# Walking Through a Minibinder Interface on GrpE

The target is protein GrpE from Actinomycetes, and the binder is an 86-residue minibinder.

Target sequence: MDNLRKRYARELDRERAAERSRVAGAWLPVVDNLERAIGHAGDRSDAVIEGVRSILENALQVLEQLGFPRDAEAGVPFDPGRHEVVSVVDHPDSAPGTVLEVLRPGYGEGSRQLRPAAVVVSRRGE

Starting binder sequence: MEEEEEEISNEELIKIFEDFYKLIKERFRVIREQGLSPDQLRKMVKNFLRFLRAFAETRPLDPEAEEKFRRIYSDLEELLEEIESE

Computed backbone of the complex, before any changes:
């Protein structure tokens, strides 16, 4: 009896976590498009762009609360658990294997990663 | 200065907003039950309403887009009332 209840509870928790991941994953293309829209506006701001900024900020907070924080950190060592390399470039001012630029942010961490950050890294020496 | 900037079009902004609205509406139960406080849901709906008002007041809308915005605005007001009544 007690073991059956514990197993059922774990199965329900896994199902709920899977639902959160599916919902959050569906948001990522929209969040990416919201960030692109803001990027095109540059420093200009009107009421519509301010509305887009508010929607984006709220969406990022929701993703964090669901367990999927944004990862856009540059200047760190490449980590295959966090990053997906898109390009390798020569950059003598950085240590080899450094994340130089984040082309697309990652979301989530550890076992709950929705997607890795897509990054440019400095070339390792020969 | 004329338009040489790569600016996202009004049509693209409308599409992005529609996609997000549909995702929230289709998944509202999951979002509410498993992730968000009522306050965060309320803020999200209010931000959508603010966007729709700002767009309608300051940007051109063709008749098809205007009808979509009117319908979405009404649906969001109903959703806000649901959140506040619970």
């Amino acid at each position: 009896m007690d073991n059956l209840r514990k197993r059922y509870a774990r199965e329900l928790d896994r199902e709920r976590a899977a639902e959160r991941s599916r919902v959050a994953g569906a948001w990522l293309p929209v969040v990416d498009n919201l960030e692109r829209a803001i990027g095109h506006a540059g420093d200009r701001s009107d009421a519509v762009i301010e509305g887009v900024r508010s929607i984006l900020e709220n969406a990022l907070q929701v993703l964090e609360q669901l367990g999927f924080p944004r990862d856009a950190e540059a200047g760190v060592p490449f980590d295959p658990g966090r990053h997906e390399v898109v390009s390798v470039v020569d950059h003598p001012d950085s240590a080899p294997g450094t994340v130089l630029e984040v082309l697309r942010p990652g979301y989530g961490e550890g076992s709950r990663q929705l997607r890795p950050a897509a990054v440019v890294v400095s070339r390792r020496g020969e | 200065m004329e338009e040489e900037e790569e600016e996202i079009s009004n049509e693209e902004l409308i599409k992005i907003f529609e996609d997000f609205y549909k995702l929230i509406k289709e998944r509202f139960r999951v979002i509410r039950e498993q992730g968000l406080s009522p306050d965060q849901l309320r803020k999200m709906v209010k931000n959508f309403l603010r966007f729709l008002r700002a767009f309608a007041e300051t940007r051109p809308l063709d008749p098809e887009a205007e009808e979509k915005f009117r319908r979405i605005y009404s649906d969001l007001e109903e959703l806000l009332e649901e959140i506040e009544s619970e």

Every structure and every outcome below is computed, by comparing how a structure prediction model rates each interface, and none is measured.

## Trial 1: Met44 to Ala

If I had to sum up Met44 to Ala in a word, it would be worse, as a prediction. Met44 sits on the binder's helix 2, where it lies against the target's Trp27, Asn58 and Val62. Ala44 keeps only Asn58. The binder's Arg27 shifts toward Trp27, Val62 and Leu66, but the likely cost is lost hydrophobic surface. Met44 stays.

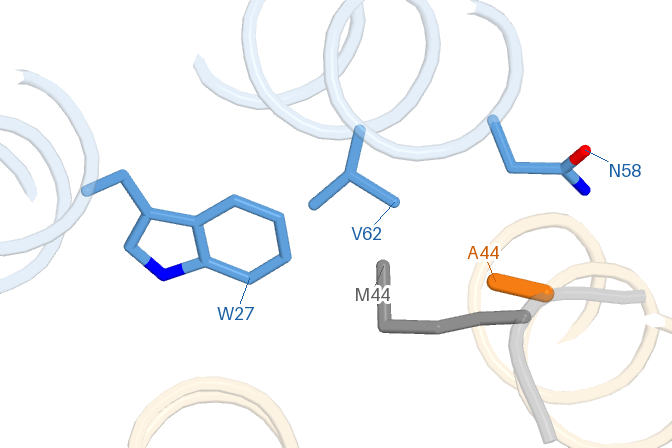
Close-up of Met44 to Ala, with the old side chain in gray, the new one in orange and the target's Trp27, Asn58 and Val62 in blue. In every panel, a dashed line is a polar contact in that particular model; only those that persist from model to model count as bonds in the text.

## Trial 2: Phe20 to Trp

Taken alone, the Phe20 to Trp variant may well bind the target as tightly as the working design. Phe20, on helix 1, nestles among the target's Trp27, Val30, Leu34, Ile55 and Ala59. Trp20 keeps all of these except Leu34, and the binder's Ile24 picks up Trp27 while Met44 lets it go. One large aromatic replaces another, which probably explains the small effect. With no gain, Phe20 is kept.

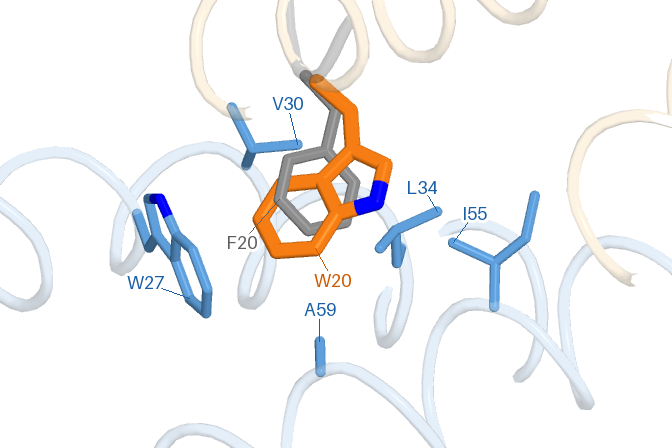
Close-up of Phe20 to Trp, with the target's Trp27, Val30, Leu34, Ile55 and Ala59.

## Trial 3: Leu23 to Val

In silico, the Leu23 to Val variant's affinity improves over the working design. Residue 23 lies on helix 1, facing the target's Ala26 and Trp27, and Val23 holds both contacts. Around it, the binder's Phe17 reaches Leu34 and Val52, and Ile31 reaches Val62, while Phe20 loses Leu34 and Met44 loses Trp27. A slightly smaller hydrophobe may simply fit better beside the bulky Trp27. Val23 is carried forward.

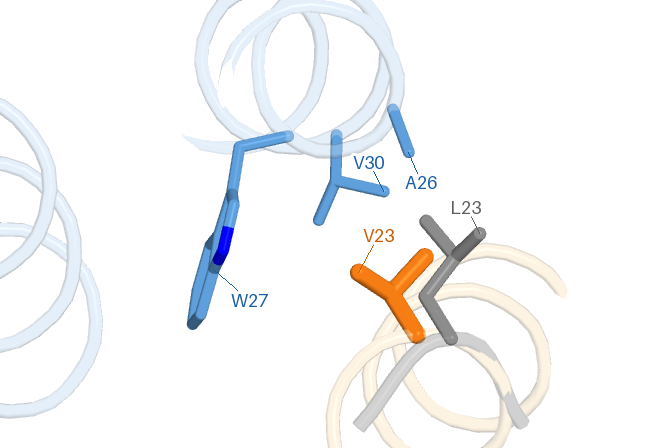
Close-up of Leu23 to Val, with the target's Ala26, Trp27 and Val30.

## Trial 4: Val30 to Phe

With Val30 to Phe in place, the target is predicted to be engaged worse than by the working design. The binder's Val30, on helix 1, rests against the target's Glu19 and Val23. Phe30 keeps both and adds Arg20; nearby, Gln34 gains Leu66 and Leu36 loses Gln61. More contact does not help here, perhaps because a bulky, nonpolar ring gains little beside charged Glu19 and Arg20. Val30 is retained.

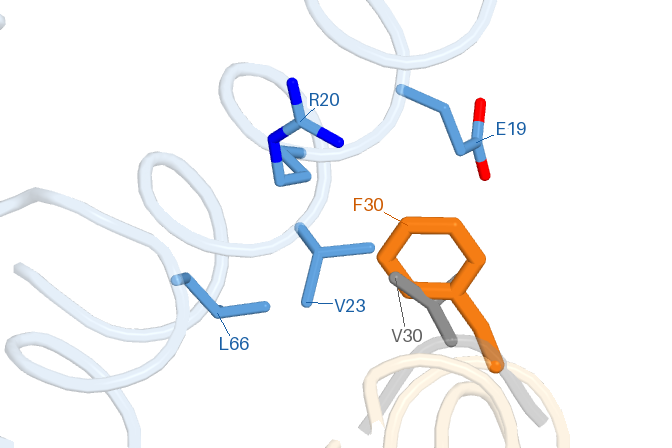
Close-up of Val30 to Phe, with the target's Glu19, Arg20, Val23 and Leu66.

## Trial 5: Gln34 to Asn

Once Gln34 to Asn is introduced, the binder becomes a weaker binder by prediction. Gln34, near the end of helix 1, touches the target's Arg16 and Arg20 and hydrogen-bonds to Arg20. Asn34 preserves the contact and hydrogen bond with Arg20 but no longer meets Arg16. The amide is the same, so the shorter side chain is the likely culprit. The working design keeps Gln34.

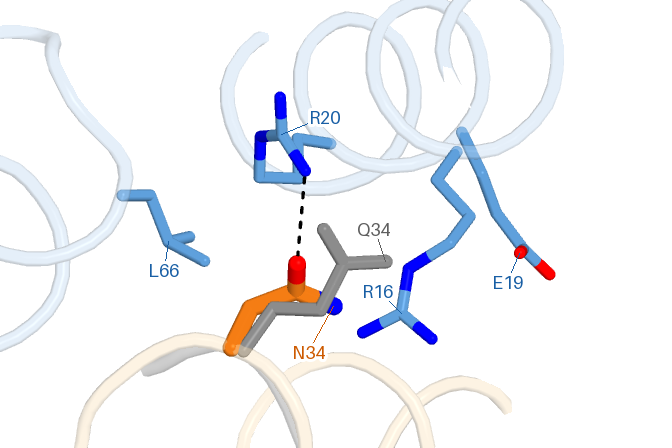
Close-up of Gln34 to Asn, with the target's Arg16, Glu19, Arg20 and Leu66.

## Trial 6: Lys43 to Gln

From what the model says, Lys43 to Gln likely has no effect on binding. Lys43 is on helix 2, at the margin of the interface, where it only grazes the target's Asn58. Gln43 does the same, and no other contact changes. Losing a positive charge probably matters little where the side chain has so little to do. Lys43 remains.

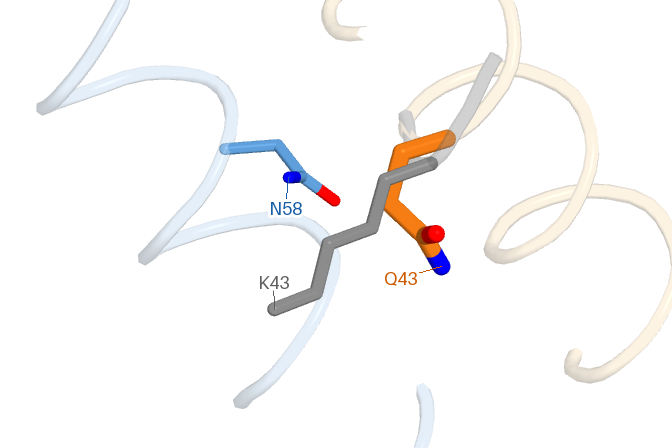
Close-up of Lys43 to Gln, with the target's Asn58.

## Trial 7: Met44 to Ala

If I had to sum up Met44 to Ala in a word, this time it would be better, again as a prediction. The substitution is the one from trial 1, but the binder now carries Val23, and Met44 meets only the target's Asn58. Ala44 has just faint contact with Asn58 and Val62. Elsewhere, the binder's Val23 gains a backbone hydrogen bond to Trp27 and contact with the target's Val30, and Arg27 leans on Trp27; Phe17 loses Leu34, Val52 and Ile55. With less contact at stake, the smaller side chain may now be easier to accommodate. Ala44 joins the working design.

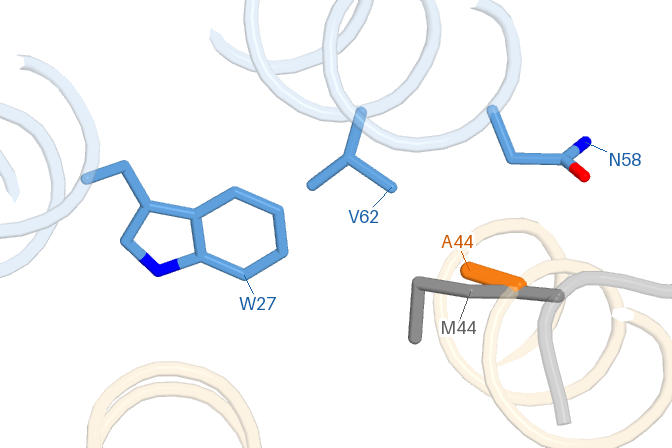
Close-up of Met44 to Ala in the design carrying Val23, with the target's Trp27, Asn58 and Val62.

## Trial 8: Phe20 to His

Taken alone, the Phe20 to His variant may well bind the target far less tightly than the working design. Phe20 fills a greasy patch made by the target's Trp27, Val30, Ile55 and Ala59. With His20 the model no longer places the binder with confidence, so there are no new contacts to read. A plausible reason is polarity: histidine is aromatic, but poorly suited to so nonpolar a setting. Phe20 stays.

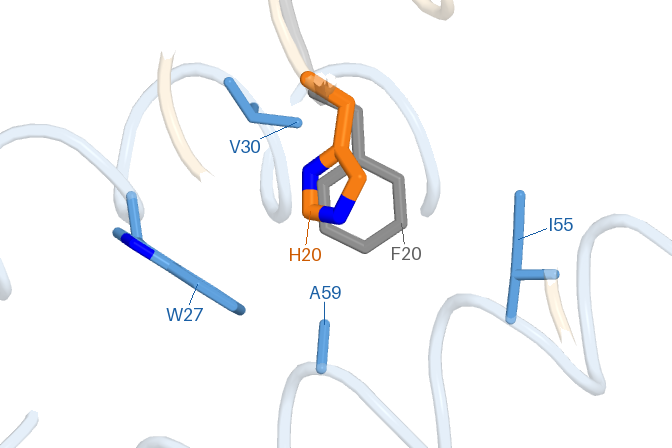
Close-up of Phe20 to His, laid onto the earlier design's pose, with the target's Trp27, Val30, Ile55 and Ala59.

## Trial 9: Asp19 to Trp

In silico, the Asp19 to Trp variant's affinity declines sharply relative to the working design. Asp19, on helix 1, has only slight contact with the target's Val30. Trp19 leaves the model without a trustworthy placement. Asp19 contributes little contact of its own, so the trouble may lie in the bulk of the newcomer rather than in what is lost. Asp19 is kept.

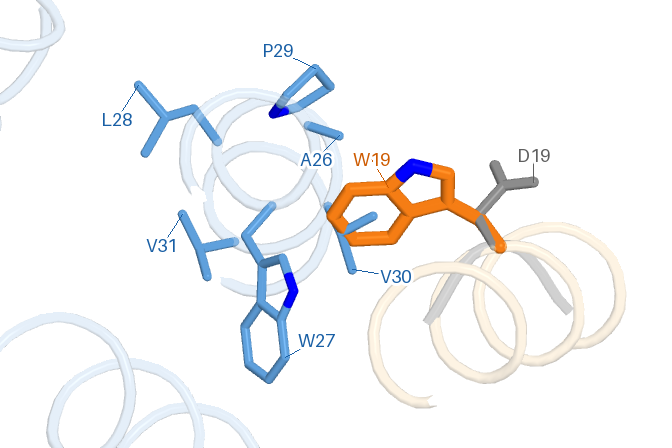
Close-up of Asp19 to Trp, laid onto the earlier design's pose, with the target's Ala26, Trp27, Leu28, Pro29, Val30 and Val31.

## Trial 10: Gln34 to Asn

With Gln34 to Asn in place, the target is predicted to be engaged far worse than by the working design. This repeats trial 5 in a binder that now has Ala44. Here Gln34 hydrogen-bonds to Arg20 and to the backbone of Arg16, and lies against both residues. With Asn34, the binding pose itself becomes uncertain. The shorter reach is again the likely weakness, now at a greater cost. Gln34 remains.

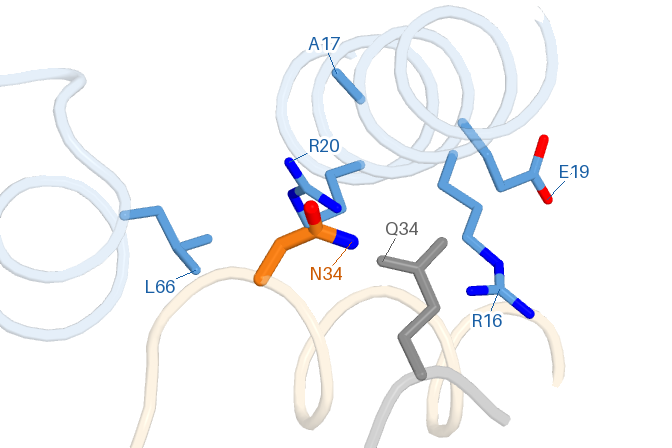
Close-up of Gln34 to Asn, laid onto the earlier design's pose, with the target's Arg16, Ala17, Glu19, Arg20 and Leu66.

## Trial 11: Phe20 to Trp

Once Phe20 to Trp is introduced, the binder becomes a much weaker binder by prediction. In trial 2 the same substitution made little difference, but Val23 and Ala44 have since come in. Phe20 touches the target's Trp27, Val30, Ile55 and Ala59; with Trp20 no reliable pose emerges. The larger ring system may no longer be tolerated, though the contacts cannot show why. Phe20 holds its place.

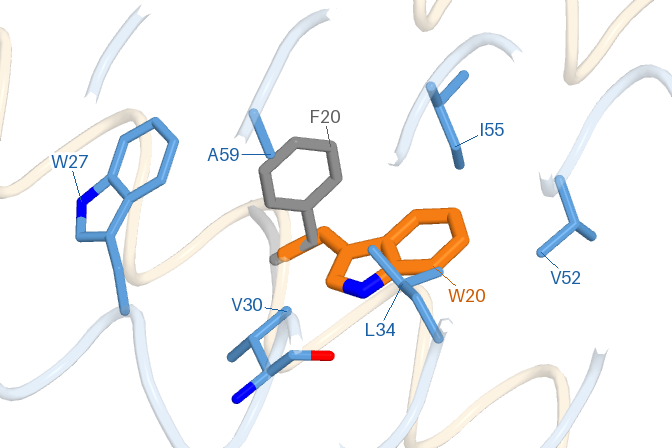
Close-up of Phe20 to Trp, laid onto the earlier design's pose, with the target's Trp27, Val30, Leu34, Val52, Ile55 and Ala59.

## Trial 12: Arg29 to Ala

From what the model says, Arg29 to Ala likely diminishes binding, and by a wide margin. Arg29, on helix 1, forms a salt bridge with the target's Glu19. Ala29 has no lasting contact with the target. The binder's Val23 also loses its backbone hydrogen bond to Trp27 and its contact with Val30. Glu19 is left without its positive partner, which is probably the heart of the loss. Arg29 is retained.

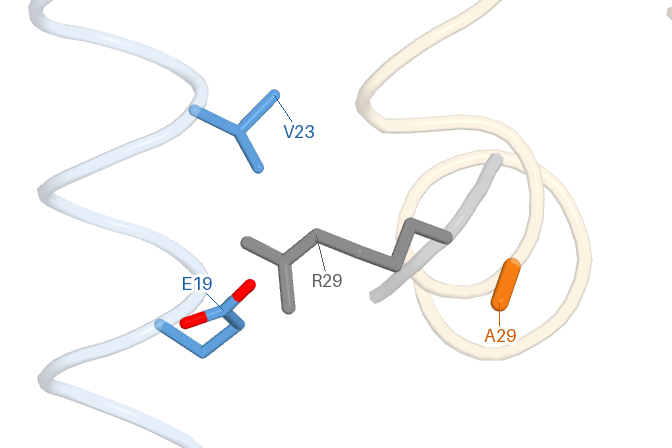
Close-up of Arg29 to Ala, with the target's Glu19 and Val23.

## Trial 13: Gln34 to Glu

If I had to sum up Gln34 to Glu in a word, it would be worse, and by a large predicted margin. Glu34 forms a salt bridge with the target's Arg20, but the hydrogen bond to the backbone of Arg16 disappears. The binder's Val23 gives up its backbone hydrogen bond to Trp27, and Arg27 ends up near the target's Arg22, a like charge. The new salt bridge apparently does not repay these losses. Gln34 stays.

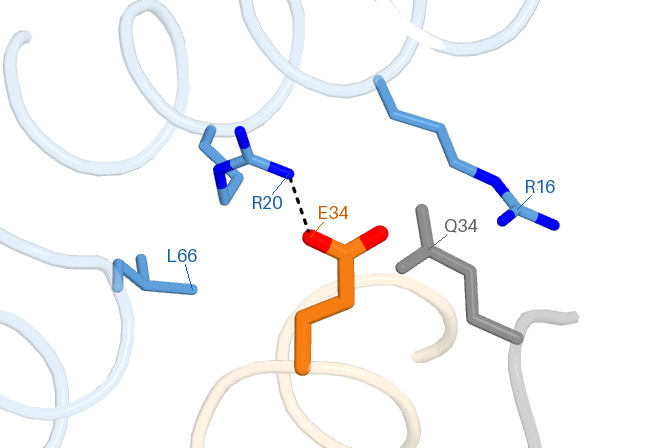
Close-up of Gln34 to Glu, with the old binder laid onto the new pose and the target's Arg16, Arg20 and Leu66.

## Trial 14: Gln40 to Lys

Taken alone, the Gln40 to Lys variant may well bind the target far less tightly than the working design. Gln40, on helix 2, sits against the target's Gln65. With Lys40 the model loses confidence in the pose. One possibility is that a charged side chain suits this spot less well than a neutral one, but the contacts do not explain so large a drop. Gln40 is kept.

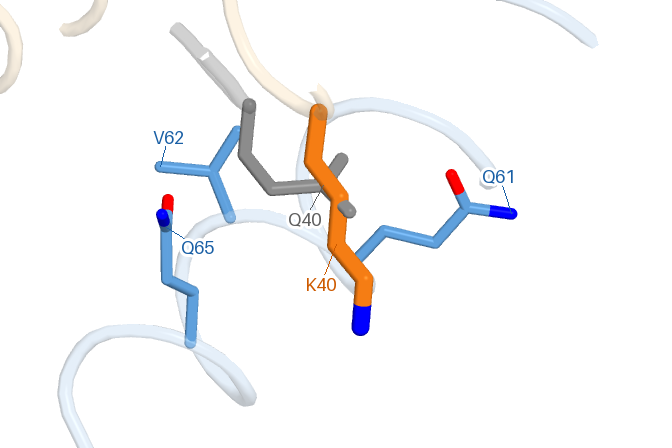
Close-up of Gln40 to Lys, with the target's Gln61, Val62 and Gln65.

## Trial 15: Gln34 to Arg

In silico, the Gln34 to Arg variant's affinity declines steeply relative to the working design. Gln34 makes its hydrogen bonds at a site flanked by the target's Arg16 and Arg20. With Arg34 the binder has no dependable placement. Bringing a positive charge to two arginines invites repulsion, a likely reason for the failure. The working design keeps Gln34.

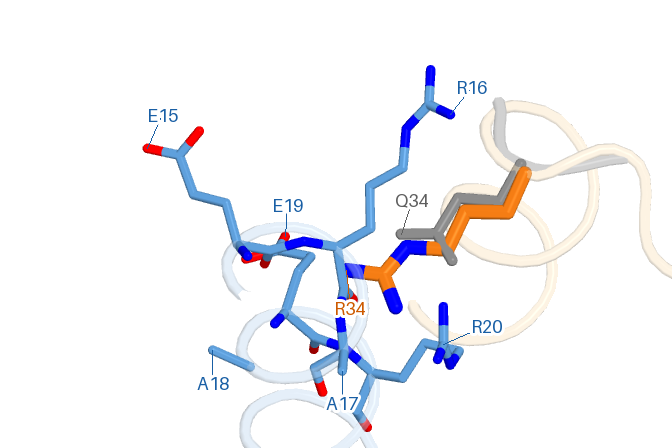
Close-up of Gln34 to Arg, laid onto the earlier design's pose, with the target's Glu15, Arg16, Ala17, Ala18, Glu19 and Arg20.

## Trial 16: Arg27 to Thr

With Arg27 to Thr in place, the target is predicted to be engaged better than by the working design. Arg27, on helix 1, lies along the target's Trp27 and Leu66. Thr27 gives up Leu66 but hydrogen-bonds to Trp27. Nearby, the binder's Phe20 regains Leu34, Glu26 forms a salt bridge with Arg22, and Ser37 makes a backbone hydrogen bond to Gln65; Val23 loses its backbone hydrogen bond to Trp27, and Leu41 its contact there. A small, neutral side chain may suit this site better than a long, charged one. Thr27 is carried forward.

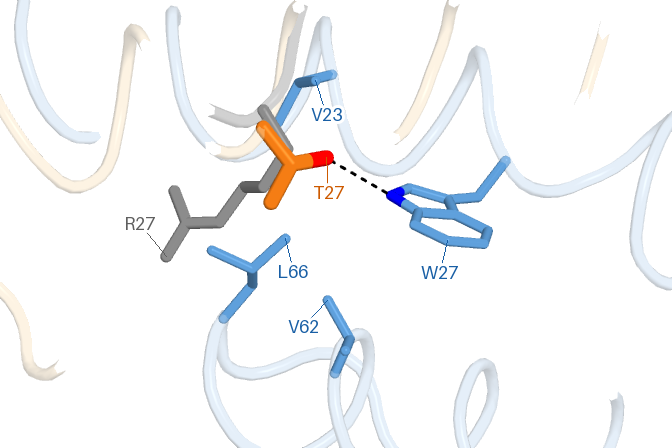
Close-up of Arg27 to Thr, with the target's Val23, Trp27, Val62 and Leu66.

## The final design

The best design carries Leu23 to Val, Met44 to Ala and Arg27 to Thr, and is predicted to be far better than the start.

Final binder sequence: MEEEEEEISNEELIKIFEDFYKVIKETFRVIREQGLSPDQLRKAVKNFLRFLRAFAETRPLDPEAEEKFRRIYSDLEELLEEIESE

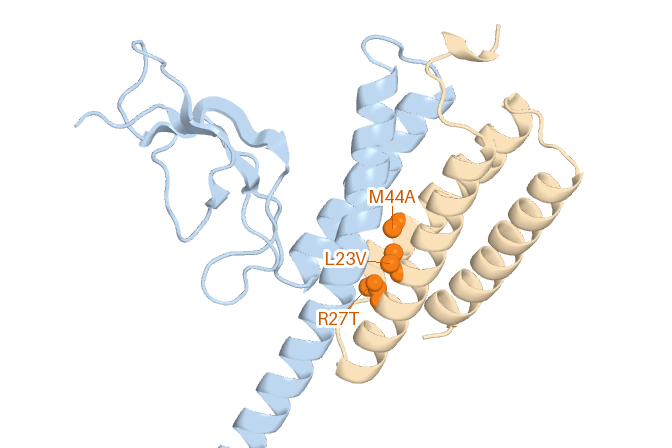
The whole final complex, with the target in pale blue, the binder in pale orange and the side chains that differ from the start as orange spheres.

## What this target wants from a binder

The predictions favor a nonpolar core on helix 1 around the target's Trp27, Val30 and Leu34. Phe20 serves it best: His fails there, and Trp is tolerated only in the starting design. Val at position 23 is favored over Leu beside Trp27. Ala at 44 helps only once Val23 is present, so these two positions are best judged together. On helix 2, Phe48, Phe51 and Phe55 meet the target's Val48, Val52 and Ile55, though none of them was varied.

Around that core, the polar side chains need to match their partners. Position 29 favors a positive charge for the target's Glu19. Position 34 favors Gln, whose length and neutral amide suit Arg16 and Arg20; Asn, Glu and Arg all do worse. Thr is favored over Arg at 27, and Gln over Lys at 40, each on the strength of a single comparison.

The predictions advise against polar replacements in the core, added bulk at positions 19 and 30, and positive charge near Arg16 and Arg20. They also suggest retesting a substitution when its neighbors change, since the same one can fare quite differently in a new setting.